Side-chain changes in a minibinder against a Methanomicrobia hydrogenase maturation protease

The starting design is a helical minibinder of 86 residues that rests its first, second and fifth helices against a hydrogenase maturation protease from Methanomicrobia. All structures and binding outcomes here are computed predictions, with no assay behind them.

Target sequence: MRVLIAGFGNRYMGDDGFGPHVIEALEALRRGEEMCRDMRPKLNMQELQEKEAKRQQLEALRSVELRDAGLSGITLAVELGEYDFAIFLDAVMRGGREGTLYTVEISAEDVPRIDDEMFSLSIHETRVEHVLMFAKAIGTLPSNVFFIGCEPSEIKLSDVPSEPVREAICHAVEIVLEKLQNVFSHAGFQP

Starting binder: MNREERREFLRRLLKTAFSEGTKFAVALIARKLEEAGYKNALRIAAKFEDLLEAGEAEEALEYLKENLSEETYERAKRIFERFYGQ

On binder helix 1, R3 and R7 form salt bridges with target D84, R11 pairs with target E82, and L14 lies against target V78 and E79. Helix 2 sets E20, F24, A27 and L28 on a hydrophobic patch made of target I74, F134, A137 and I138. Helix 5 reaches the target's D116 to I123 stretch. Each variant is compared with the parent sequence, meaning the best design so far.

1. Now, when it comes to E20D/A27S/R82K, predicted binding gets far worse. No reliable pose emerges. In the parent, E20 touches target I74, A27 touches target I138, and R82 hydrogen-bonds to the backbone of target F119 and L121. Shortening a side chain or placing a hydroxyl against isoleucine could each be costly, but this variant cannot separate the effects.

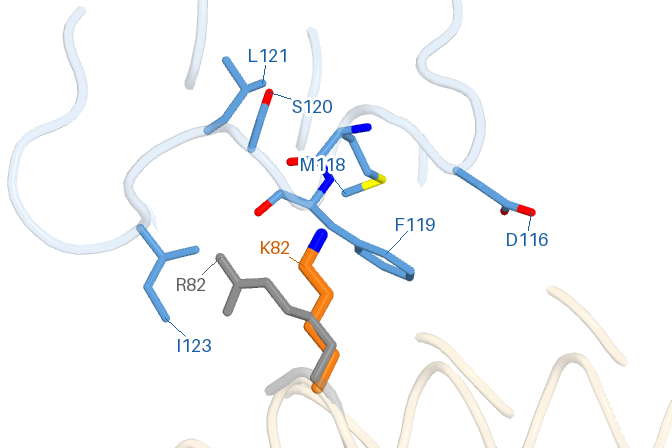
R82K overlaid on the parent's pose near target F119 and L121, with the old side chain gray, the new one orange and target residues blue. Here and below, any dashes link polar atoms that lie close in one sampled model; the text follows the consensus of the predictions, so the two can differ.

2. In the F24N/L28H variant, predicted recognition of the target is far poorer than in the parent. The binder finds no dependable placement. F24 had covered target I74, F134 and I138, and L28 had covered target A137 and I138, so polar replacements probably leave this greasy patch without a suitable partner.

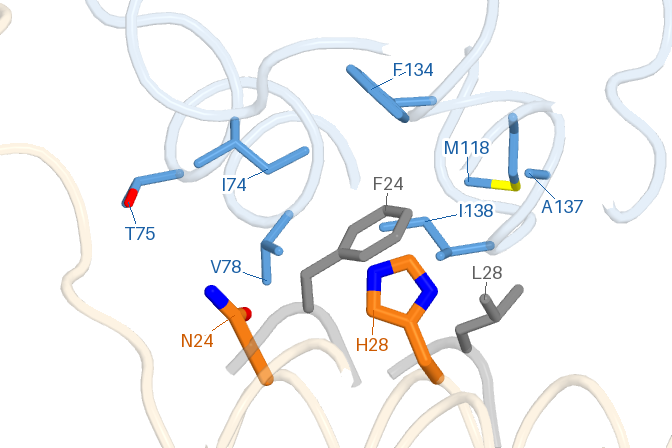
F24N/L28H overlaid on the parent's pose near target I74, F134, A137 and I138.

3. For the R11Q/L13F/E20L variant, modelled binding deteriorates sharply. The pose is uncertain. Glutamine cannot keep R11's salt bridge to target E82, phenylalanine adds bulk where L13 only grazed target V78, and leucine removes the acid beside target I74. Any of these might contribute.

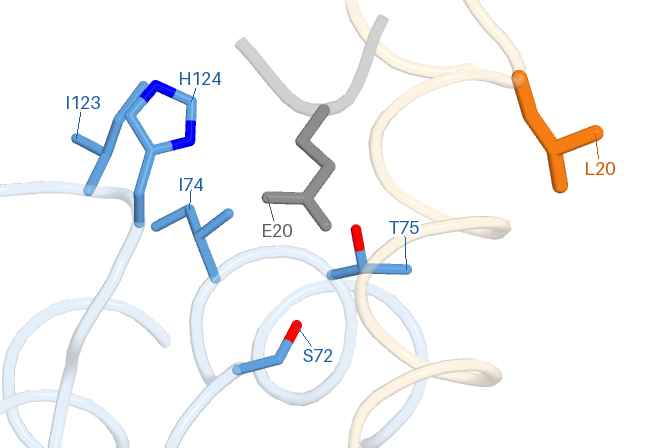
E20L overlaid on the parent's pose near target I74 and T75.

4. With E20L/F24M, predicted binding gets worse. L20 still touches target I74, and M24 keeps target I74 and F134 but loses I138. A flexible methionine may cover the patch less well than a broad aromatic ring, though the lost charge at position 20 could also matter.

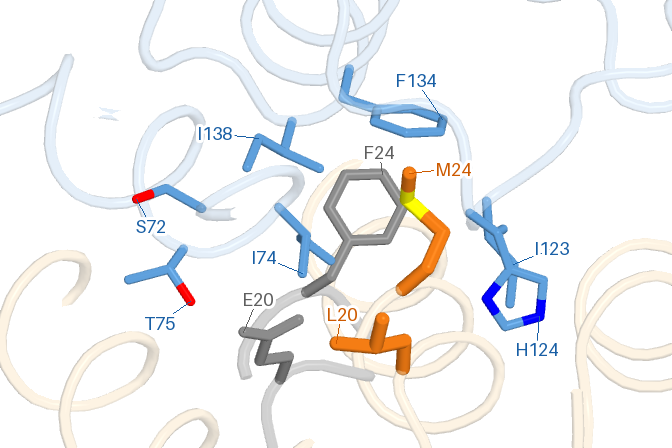
E20L/F24M with target I74, F134 and I138.

5. In the L14A variant, predicted recognition is about equal to the parent's. Alanine keeps the contact with target E79 and gives up V78. Binder L10 and L13 now settle against target V78, with L10 also reaching target T140, which may compensate. The parent keeps its leucine.

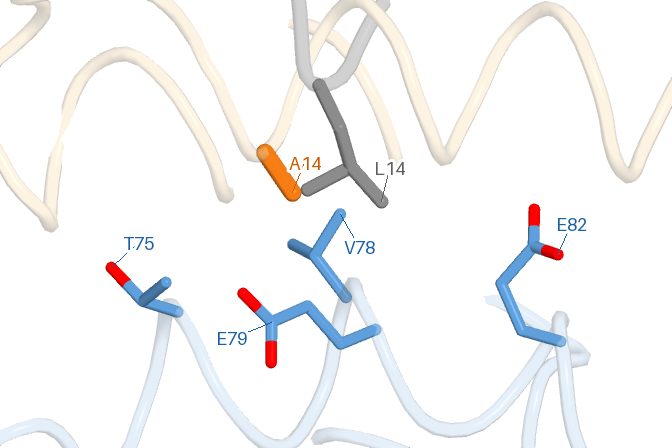
L14A with target V78 and E79.

6. For the E20K variant, binding is expected to deteriorate greatly. No convincing complex forms in the model, and here one substitution is responsible. E20's contact with the uncharged target I74 does not explain this. Reversing the charge may upset the wider electrostatics or the binder's own helix.

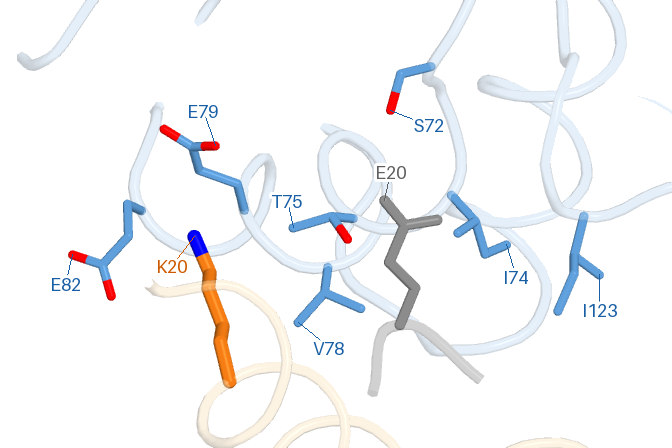
E20K overlaid on the parent's pose near target I74, T75 and E79.

7. When it comes to E20R/R82V, predicted binding gets much worse. The placement is again unreliable. Position 20 turns positive, as in variant 6, which may be enough by itself. Valine also lacks the side-chain donors that R82 offers to the backbone of target F119 and L121.

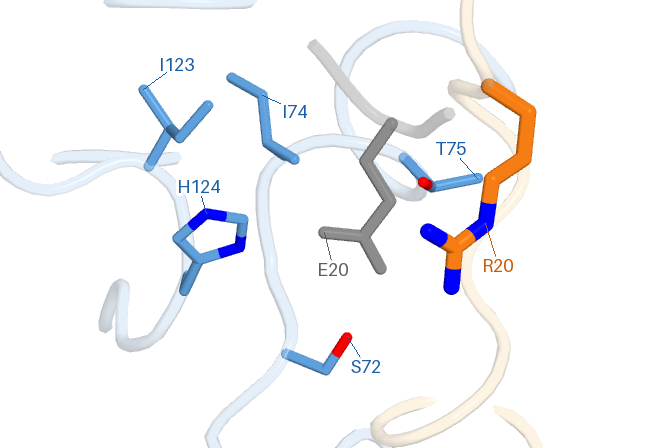
E20R overlaid on the parent's pose near target I74 and H124.

8. In the L10S/R31A/Q86Y variant, modelled recognition is poorer than in the parent. S10, like the leucine, only brushes the target around V78. A31 keeps target I138 but loses G139, and Y86 retains the contact with target I123. Binder R3 trades its salt bridge to target D84 for a hydrogen bond to the target Y83 backbone. The smaller side chains at 10 and 31 may fill the interface less well, but neither is tested alone.

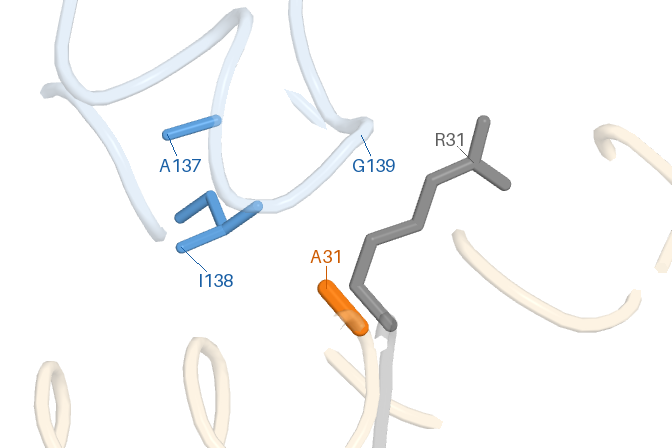
R31A with target A137, I138 and G139.

9. For the E20F/K23Y/R82F variant, predicted binding deteriorates severely. No pose can be trusted. The new rings replace the glutamate by target I74, a lysine that skimmed target V78, and the arginine bonded to the target backbone. Crowding and lost polar interactions are both plausible causes.

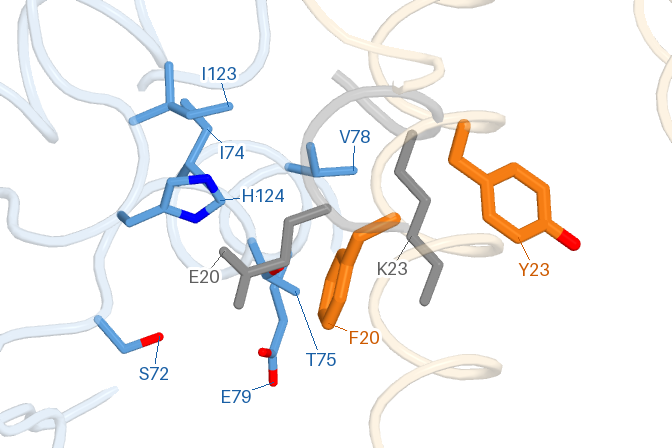
E20F/K23Y overlaid on the parent's pose near target I74 and V78.

10. With R82K alone, predicted binding stays about where it was. Lysine still lies against target F119 and bonds to its backbone, though the bond to target L121 goes. Binder R6 gains a bond to the target G139 backbone. Either long, basic residue seems to serve, which points to E20D or A27S as the trouble in variant 1. The parent retains R82.

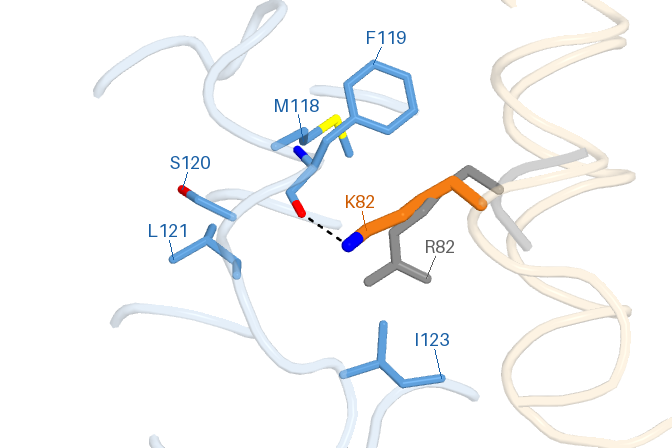
R82K with target F119, S120 and L121.

11. In the L10D variant, predicted recognition is far poorer than in the parent. The model no longer settles on a pose. L10 made only glancing contact with target V78, G81 and T140, but an aspartate there probably puts a poorly solvated charge into the interface, near an already acidic part of the target.

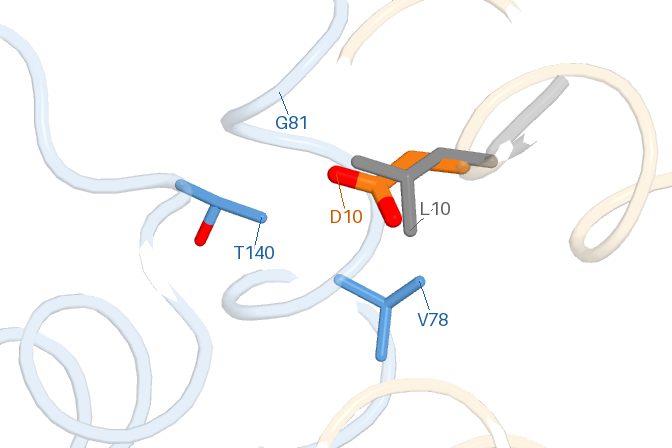
L10D overlaid on the parent's pose near target V78, G81 and T140.

12. For the R11E/R82V variant, modelled binding deteriorates heavily. The docking is uncertain. Glutamate would face target E82 with a like charge where R11 made a salt bridge, and valine removes R82's hydrogen bonds to the target backbone. Their separate costs are unknown.

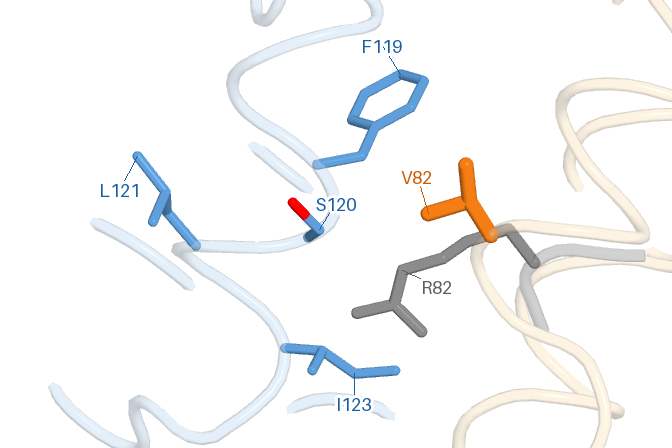
R82V with target F119, L121 and I123.

13. Now, when it comes to R6Y/S69D, predicted binding gets better. Y6 keeps the hydrogen bond to the target I138 backbone but drops the contact with target G139, and binder R3 loses its salt bridge to target D84. Position 69, in a loop, stays clear of the target. The contacts do not account for the gain. Both substitutions enter the parent sequence.

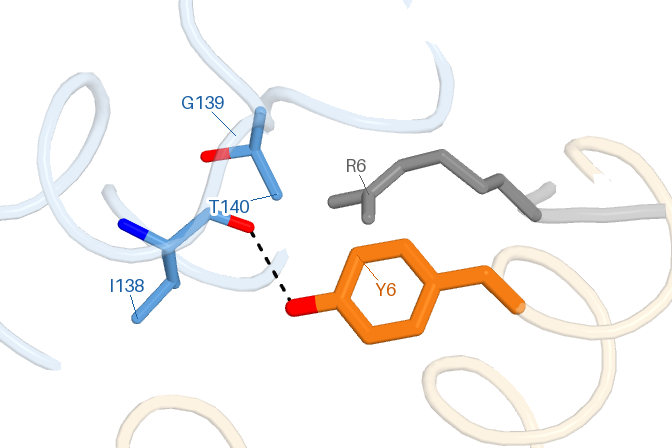
R6Y with target I138, G139 and T140.

14. In the R7V/L28R variant, predicted recognition is much poorer than in the new parent. No credible pose remains. Valine cannot supply R7's side-chain hydrogen bond to the target G81 backbone, and arginine brings a charge to where L28 met target A137 and I138. Either could be damaging.

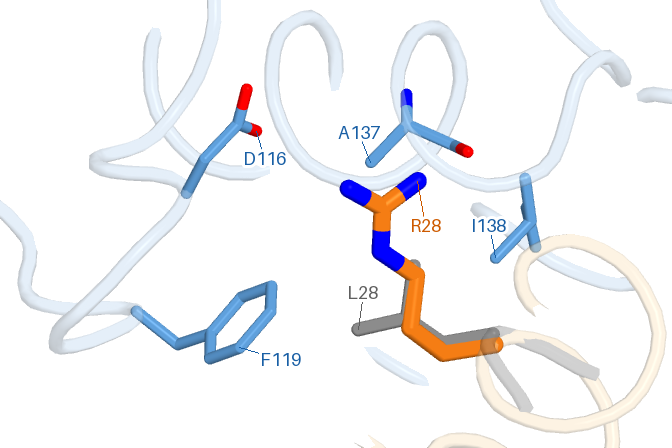
L28R overlaid on the parent's pose near target A137 and I138.

15. For the L28Y/L33A/E34A variant, binding is predicted to improve. Y28 keeps leucine's contacts with target A137 and I138, and binder F83 firms up against target I123. Tyrosine may suit this edge of the patch by combining a nonpolar ring with a polar tip. Positions 33 and 34 have no lasting target contact, but helix-favoring alanines could help indirectly. All three are carried forward.

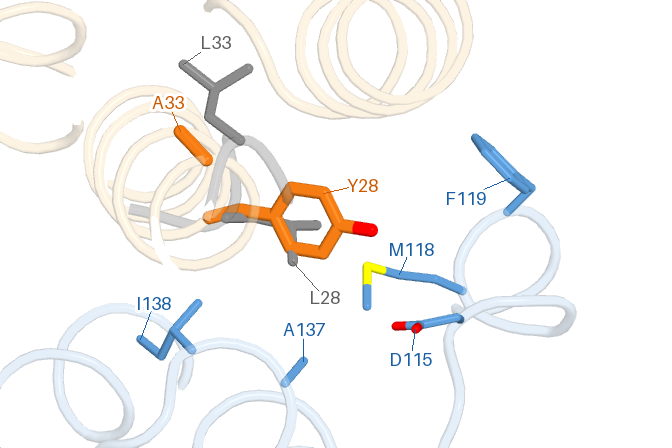
L28Y/L33A with target D115, A137 and I138.

16. With K23I, predicted binding gets better. The lysine had no persistent target contact in this parent, whereas isoleucine lightly touches target V78, and binder L14 gains target T75. A compact nonpolar residue probably fits this hydrophobic border better than a charged one. The substitution is kept.

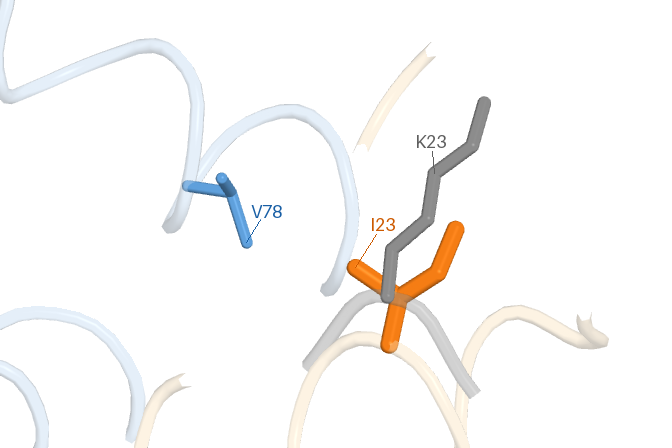
K23I with target V78.

The best design overall is R6Y/K23I/L28Y/L33A/E34A/S69D, which is predicted to bind far better than the start and has a confidently modelled interface. In that model, binder Y28 hydrogen-bonds to target D115, R3 again pairs with target D84, and R78, I79 and R82 lie against target M118.

Final binder: MNREEYREFLRRLLKTAFSEGTIFAVAYIARKAAEAGYKNALRIAAKFEDLLEAGEAEEALEYLKENLDEETYERAKRIFERFYGQ

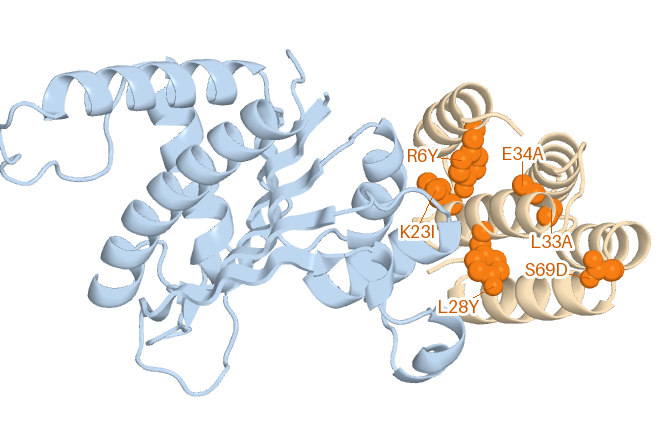
The final complex, with the target pale blue, the binder pale orange and side chains that differ from the start as orange spheres.

For this target, the predictions favor nonpolar cover over its I74, V78, F134, A137 and I138. On the binder, that means F24 at the center, a small A27, tyrosine or leucine at 28, and leucine at 10 with isoleucine at 23 beside target V78. Position 14 tolerates alanine. Around this core they favor arginines at 3, 7 and 11 facing target G81, E82 and D84, a hydrogen-bond donor at 6, and arginine or lysine at 82 for the target's F119 to L121 backbone. Glutamate is best kept at 20, since every variant replacing it fares worse.

The clearest things to avoid are aspartate at 10 and lysine at 20. Asparagine at 24, histidine or arginine at 28, and loss of the basic side chains at 7, 11 or 82 also look unfavorable, though these appear only in combination with other substitutions.